Q: One glutamate on a target helix has four binder side chains gathered around it. The target is a transcriptional regulator from Xanthomonadales, possibly just one domain, and the binder is an 84-residue minibinder.

Target: MTNKDSLKKAISLAGGQRRLAAALGIKQPSISEWLKRGQVPVERVARVTQITGMTREELRPDIFGLGEPMDRKRGKAA

Starting binder: MSEEFKRLVEEGKKAGFKSTKEAFELFRELLSIVNNPELKEIAFEALEALQEIADEGSPNSRARMRRVAKEALRRLAEALEALQ

This is the structural model for those sequences.
């Protein structure tokens, strides 16, 4: 699942952009900006997990990916 | 853990954070290169706290954000010492 797909799922689970923004205490145009960037900002991940039930690993696999070896540095991205 | 992570933590301890943008950028970069769960949690929690202060927007938000950033860096340095 891409970061953008995860964002779209989070929006759907929250009941729409307006509802997600309201739950976060932010304005709806911020969600449109996230869509343009194609990701949930890492600063918002904790609150989005609480709102939607999604995991950090789902929302930002590039940061919290479970598929990376635990006893090695981050793969090619490092 | 990379020497790059350790260097960024030490550079951050010296930072004035005149712009709160510097604090966000530092912790985003730290989080992007960290592979240790404890260090990841400290950096992640710092970013969340910075954002909550910024959302509140009180007159003293810059000072509070600077303090959060410095405390998080202190905790990162302590955790790095414990890992050695």
């Amino acid at each position: 699942m891409t970061n953008k797909d995860s964002l779209k799922k989070a929006i759907s689970l929250a009941g729409g952009q307006r509802r997600l923004a309201a739950a976060l205490g932010i304005k709806q145009p911020s969600i449109s900006e996230w869509l343009k960037r194609g990701q949930v900002p890492v600063e918002r991940v904790a609150r989005v997990t609480q709102i939607t039930g999604m995991t950090r690993e789902e929302l930002r696999p590039d940061i919290f990916g479970l598929g990376e070896p635990m006893d090695r540095k981050r793969g090619k991205a490092a | 853990m990379s020497e790059e992570f350790k260097r960024l933590v030490e550079e951050g301890k010296k930072a004035g954070f005149k712009s709160t943008k510097e604090a966000f950028e530092l912790f985003r970069e730290l989080l992007s290169i960290v592979n240790n769960p404890e260090l990841k949690e400290i950096a992640f929690e710092a970013l969340e706290a910075l954002q909550e202060i910024a959302d509140e927007g009180s007159p003293n938000s810059r000072a509070r954000m600077r303090r959060v950033a410095k405390e998080a860096l202190r905790r990162l340095a302590e955790a790095l010492e414990a890992l050695q």

How do they meet?

A: That is target Glu43. Binder Arg28 forms a salt bridge with it, while binder Phe24, Leu47 and Gln51 rest against it. Nearby, binder Phe44 covers a nonpolar patch of target Val42, Val45, Ala46 and Phe64. All structures and binding effects here are predictions, so experiments might show something different.

Q: The starting binder is the running best. Is mutating its Gln51 to Asn, Ser61 to Ala and Glu81 to Lys an upgrade or a downgrade?

A: A large predicted downgrade. Gln51, on helix 3, lies against target Glu43 and Arg44, which the shorter Asn may not reach. The other two positions lack steady contacts. The variant has no reliable placement, so the cause is uncertain.

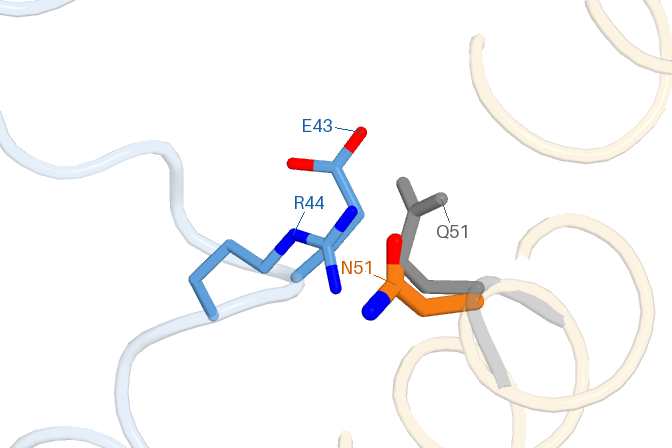
Gln51 to Asn, overlaid on the earlier pose beside target Glu43 and Arg44, with the old side chain gray, the new orange and the target's blue. Throughout, dashed lines are the polar contacts of just the one model drawn; the discussion ignores those that don't recur across predictions.

Q: Do Phe24 to Met and Asn60 to Asp make a stronger binder or a weaker one?

A: A weaker one, as modelled. Met24, on helix 2, loses the ring's contact with target Glu43, the binder shifts, and its Leu31 leaves target Ile63. The flat ring may brace the interface better than flexible Met, though the loop mutation at 60 could contribute.

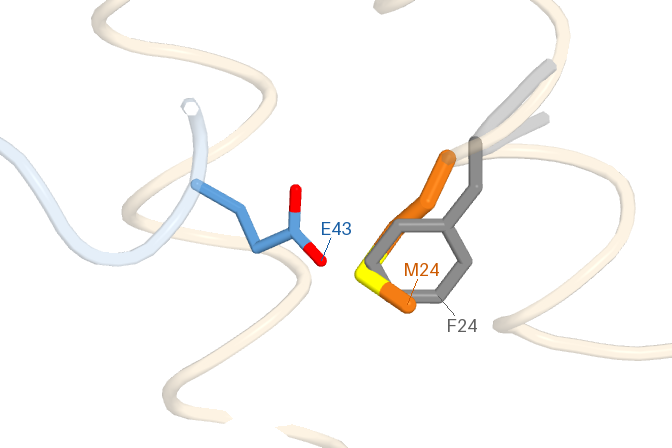
Phe24 to Met beside target Glu43.

Q: Which binds more tightly, the running best or a design with Phe24 to Val, Glu52 to Asp and Asp55 to Glu?

A: The running best, by a wide predicted margin. Val is much smaller than the ring that meets target Glu43, and lengthening Asp55 may misalign its salt bridge with target Arg44. No dependable pose emerges to check either idea.

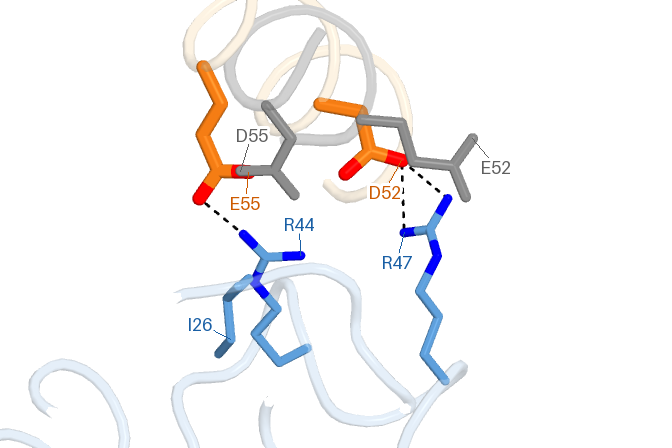
Asp55 to Glu and Glu52 to Asp, with target Ile26, Arg44 and Arg47.

Q: Tell me whether Phe24 to Trp, Glu41 to Lys and Asp55 to Glu leave binding better or worse.

A: Far worse in the prediction, with no clear docking. Glu41, on helix 3, pairs with target Arg56, which Lys would probably repel. The bulkier Trp and longer Glu may also fit poorly.

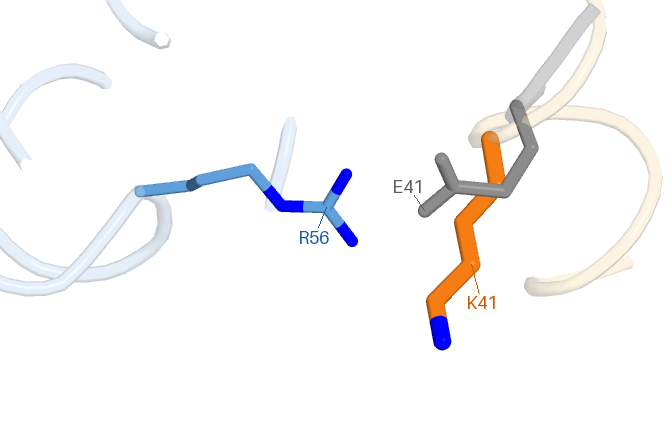
Glu41 to Lys, overlaid on the earlier pose beside target Arg56.

Q: Is a design with Val34 to Ala, Phe44 to Leu and Gln51 to Leu worth pursuing?

A: No, it is expected to bind much worse, and its placement is unresolved. Leu44 may cover the target's nonpolar patch less fully than Phe, while Leu51 removes a polar group beside the charged target Glu43 and Arg44.

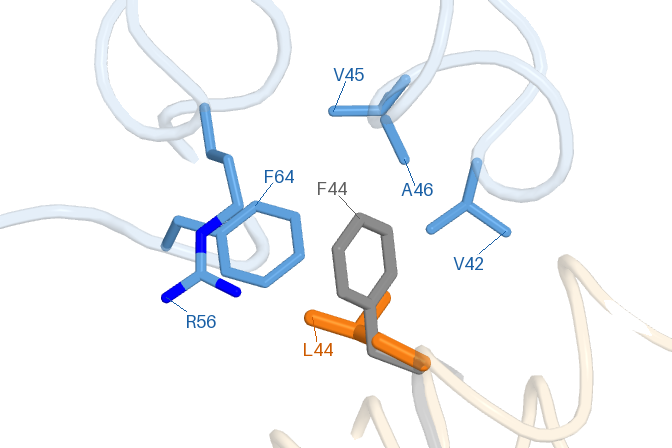
Phe44 to Leu, overlaid on the earlier pose near target Val42, Val45, Ala46 and Phe64.

Q: Would Ser32 to Arg and Ala79 to Leu raise or lower binding?

A: Neither; computed binding is about the same. These positions, on helices 2 and 4, have no lasting target contact before or after. The starting design remains the running best.

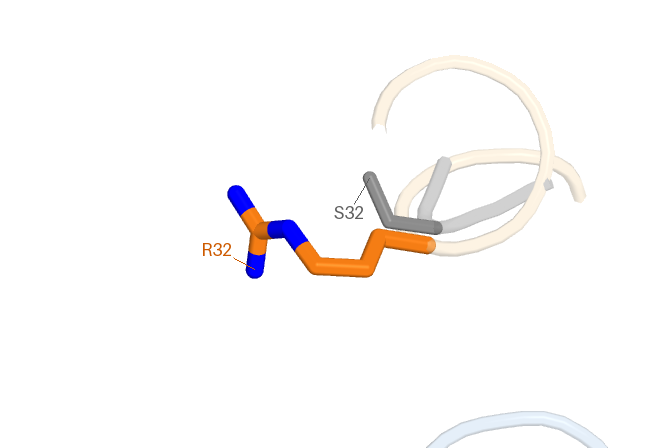
Ser32 to Arg, with no target residue close enough to draw.

Q: Are Arg28 to Gln, Glu41 to Gln and Phe44 to Ile an upgrade or a downgrade?

A: A steep downgrade in the model, which cannot place the binder confidently. Neutral Gln cannot keep the salt bridges to target Glu43 and Arg56, and Ile lacks the ring covering the nonpolar patch. Any of these could matter.

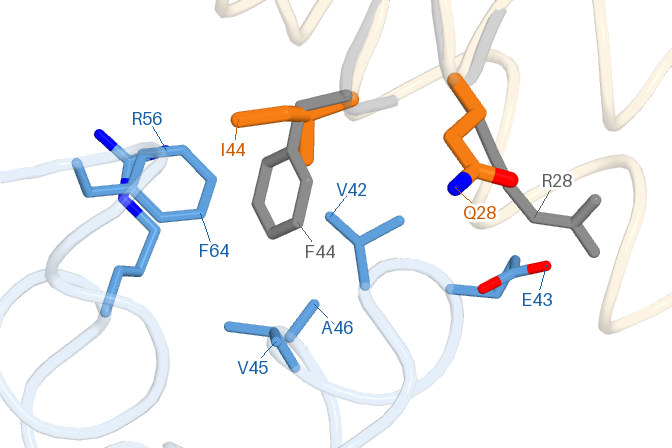
Phe44 to Ile and Arg28 to Gln, overlaid on the earlier pose near target Val42, Glu43 and Phe64.

Q: With Lys40 to Gln and Glu52 to Asp, is the binder stronger or weaker?

A: Much weaker by prediction, with no settled pose. Lys40, on helix 3, hydrogen-bonds to the backbone of target Ile63 and lies along target Phe64. Shorter, uncharged Gln may not manage both. Glu52 has no steady contact, but Asp there could destabilize the helix.

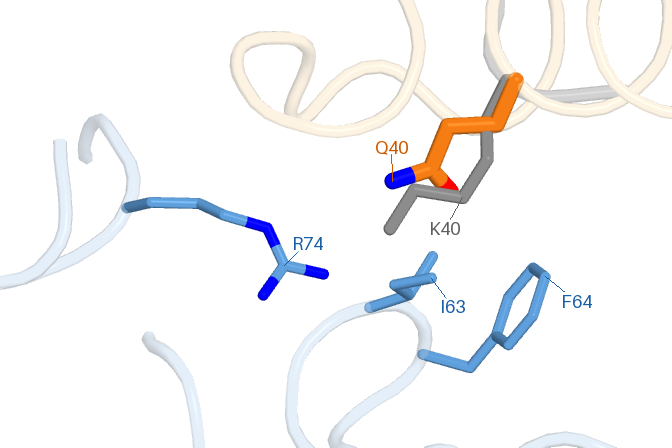
Lys40 to Gln, overlaid on the earlier pose near target Ile63, Phe64 and Arg74.

Q: Compare Phe44 to His plus Asp55 to Gln with the running best: which binds more tightly?

A: The running best is predicted to, by far. His is more polar than Phe and probably suits the nonpolar patch poorly, while Gln55 gives up the charge that pairs with target Arg44. The new contacts are uncertain.

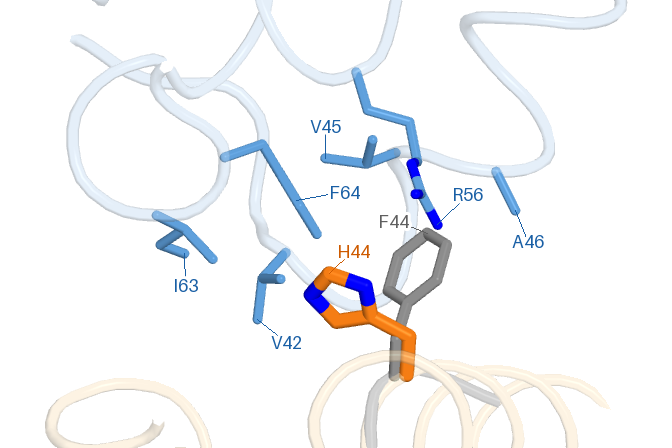
Phe44 to His, overlaid on the earlier pose near target Val42, Val45, Ala46 and Phe64.

Q: Do Met1 to Pro, Lys18 to Gly and Leu30 to Met leave binding better or worse?

A: Better, as computed, and this becomes the running best. Positions 1 and 18 are in loops and 30 is on helix 2, none steadily touching the target before or after. The binder shifts, but the contacts do not explain the gain.

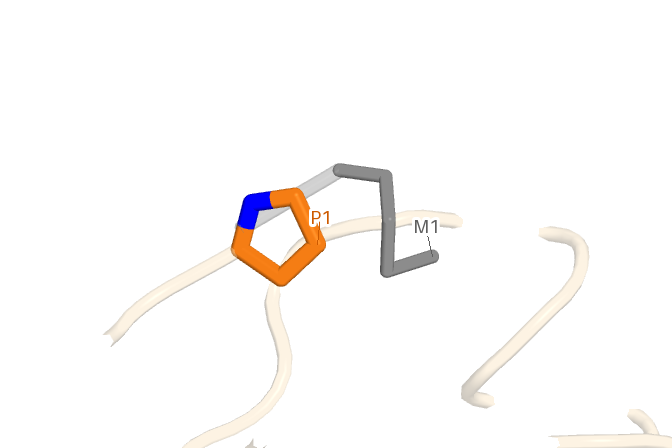
Met1 to Pro, with no target residue close enough to draw.

Q: On that background, is Arg28 to Gln with Leu47 to Gly worth pursuing?

A: No, predicted binding falls sharply, and no trustworthy pose remains. Both original side chains meet target Glu43. Gln removes the charge for the salt bridge, while Gly removes a side chain and may loosen helix 3.

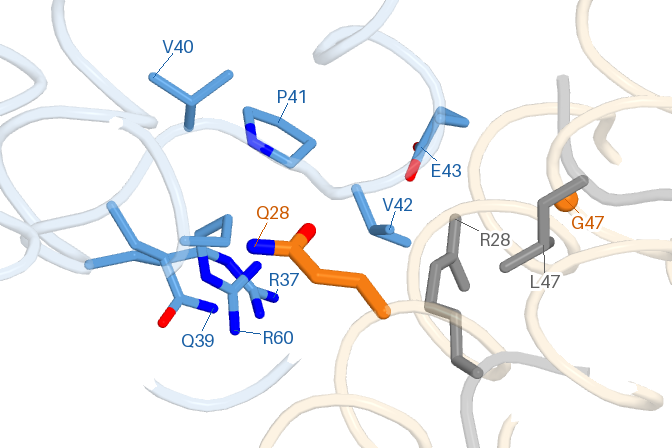
Arg28 to Gln and Leu47 to Gly, with target residues including Pro41, Val42 and Glu43.

Q: Would Phe24 to Tyr, Leu47 to Ala and Glu48 to Arg raise or lower binding?

A: They are expected to lower it greatly. Tyr24 only grazes target Glu43, although Ala47 keeps contact with that residue and Arg48 with target Ala46. The added hydroxyl or the charge reversal may be responsible, but neither is isolated.

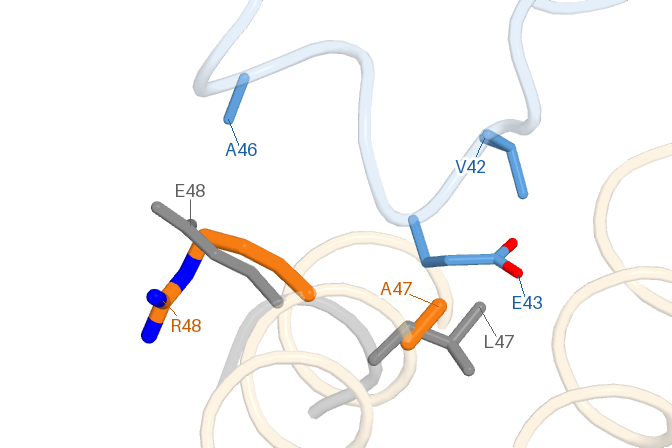
Glu48 to Arg and Leu47 to Ala, with target Val42, Glu43 and Ala46.

Q: Is combining Phe24 to Tyr, Glu41 to Tyr and Phe44 to Ile an upgrade or a downgrade?

A: A major modelled downgrade. Tyr24 again hardly meets target Glu43, and Tyr41 trades a salt bridge for glancing contact with target Arg56 and Phe64. Ile44 touches target Val42, Ile63 and Phe64 but misses target Val45 and Ala46. The binder moves and its Leu47 and Glu48 lose their contacts, suggesting helix 3 is less well seated.

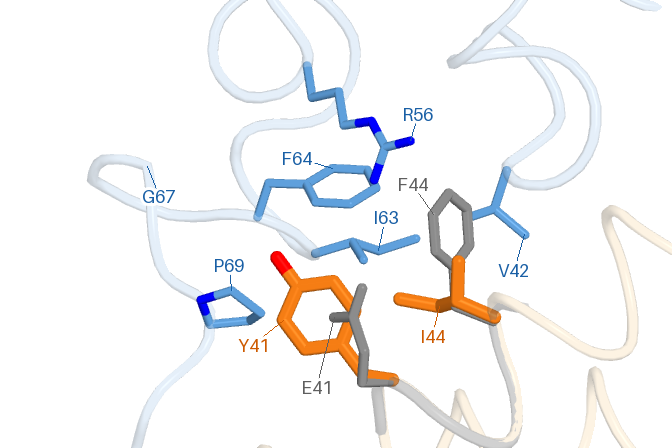
Phe44 to Ile and Glu41 to Tyr, with the old binder overlaid on the new pose near target Val42, Arg56, Ile63 and Phe64.

Q: Do Arg28 to His, Lys40 to Phe and Leu47 to His give a stronger binder or a weaker one?

A: A far weaker one is predicted, with no convincing placement. His is shorter than Arg and mostly neutral, so it is probably a poor partner for target Glu43. A Phe side chain also cannot hydrogen-bond to the backbone of target Ile63.

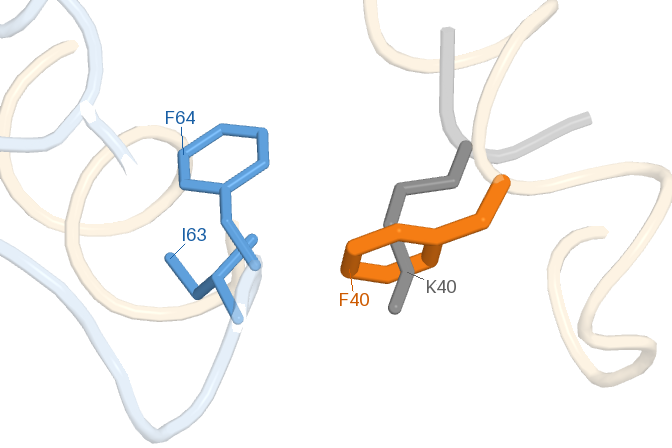
Lys40 to Phe, overlaid on the earlier pose beside target Ile63 and Phe64.

Q: Which binds more tightly, the running best or Phe24 to Tyr with Leu31 to Phe?

A: The running best, by a large computed margin. Leu31, on helix 2, sits against target Val42, where Phe may be too bulky. The variant's pose is uncertain, though, and every design with Tyr24 fares badly, so either mutation could be responsible.

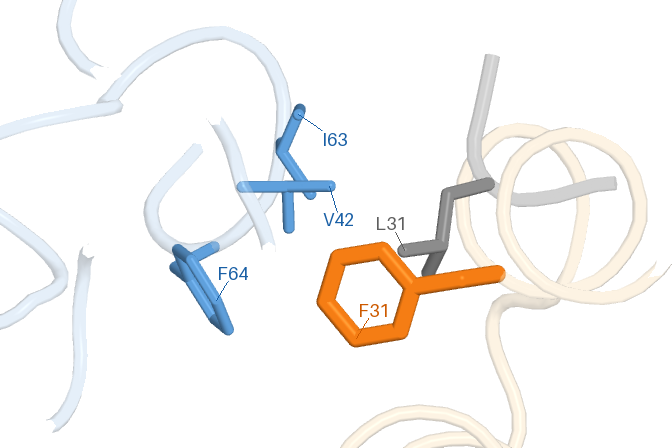
Leu31 to Phe, with target Val42, Ile63 and Phe64.

Q: Tell me whether Thr20 to Val, Ser32 to Arg and Leu47 to Ser leave binding better or worse.

A: Better by prediction, and all three join the running best. Ser47 still touches target Glu43, so a large nonpolar side chain seems unnecessary there. Positions 20 and 32, on helix 2, still lack steady contacts, and the source of the gain is unclear.

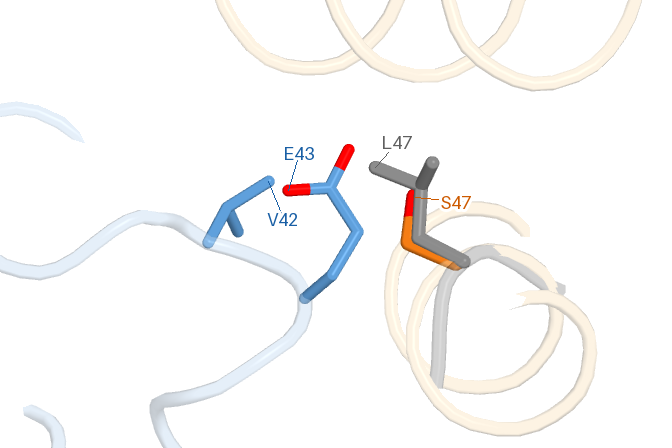
Leu47 to Ser beside target Val42 and Glu43.

Q: Is Glu4 to Arg with Glu48 to Val worth pursuing?

A: Yes, it is predicted to bind better and becomes the running best. Glu48 rests on target Ala46, whereas Val48 only brushes target Glu43 and Ala46, and binder Ser47 loses its contact. Position 4, on helix 1, has no steady contact either way. Packing does not explain the gain; removing negative charge near target Glu43 might.

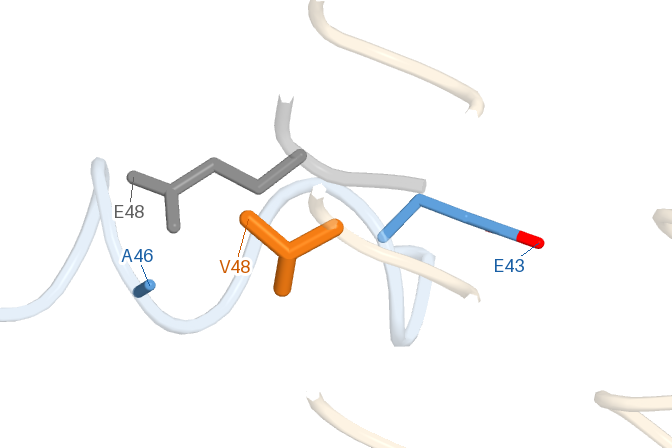
Glu48 to Val beside target Glu43 and Ala46.

Q: Which design is best overall?

A: This one: PSERFKRLVEEGKKAGFGSVKEAFELFREMLRIVNNPELKEIAFEASVALQEIADEGSPNSRARMRRVAKEALRRLAEALEALQ

It carries Met1 to Pro, Glu4 to Arg, Lys18 to Gly, Thr20 to Val, Leu30 to Met, Ser32 to Arg, Leu47 to Ser and Glu48 to Val. Its predicted binding is far better than the start's, with a confidently modelled interface.

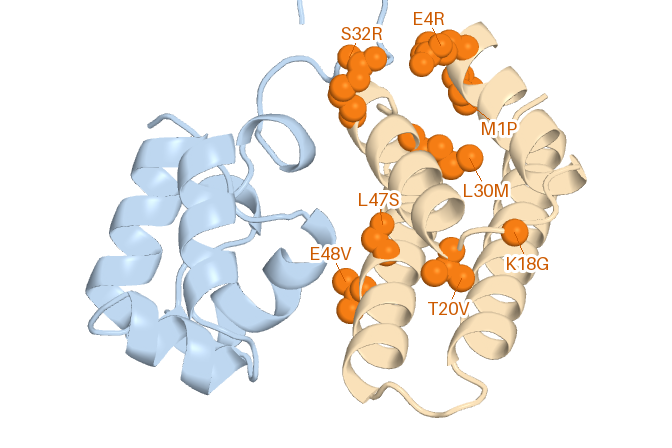
The final complex, with the target pale blue, the binder pale orange and side chains that differ from the start as orange spheres.

Q: What does this target want from a binder?

A: The predictions favor nonpolar packing flanked by matched charges. On the binder, Phe44 supplies a ring for target Val42, Val45 and Phe64, and Leu31 an aliphatic chain for target Val42 and Ile63. Binder Lys40 donates a hydrogen bond to the target backbone, while binder Phe24 and Gln51 lie against target Glu43. Three salt bridges complete the site: binder Arg28 to target Glu43, binder Glu41 to target Arg56, and binder Asp55 to target Arg44.

Every design altering any of these eight binder residues fares worse, though the mutations come in groups, so individual blame is uncertain. The predictions favor varying positions 47 and 48 and those outside the interface, with outcomes depending on the combination, while avoiding neutralized or reversed salt bridges and replacements for either Phe ring.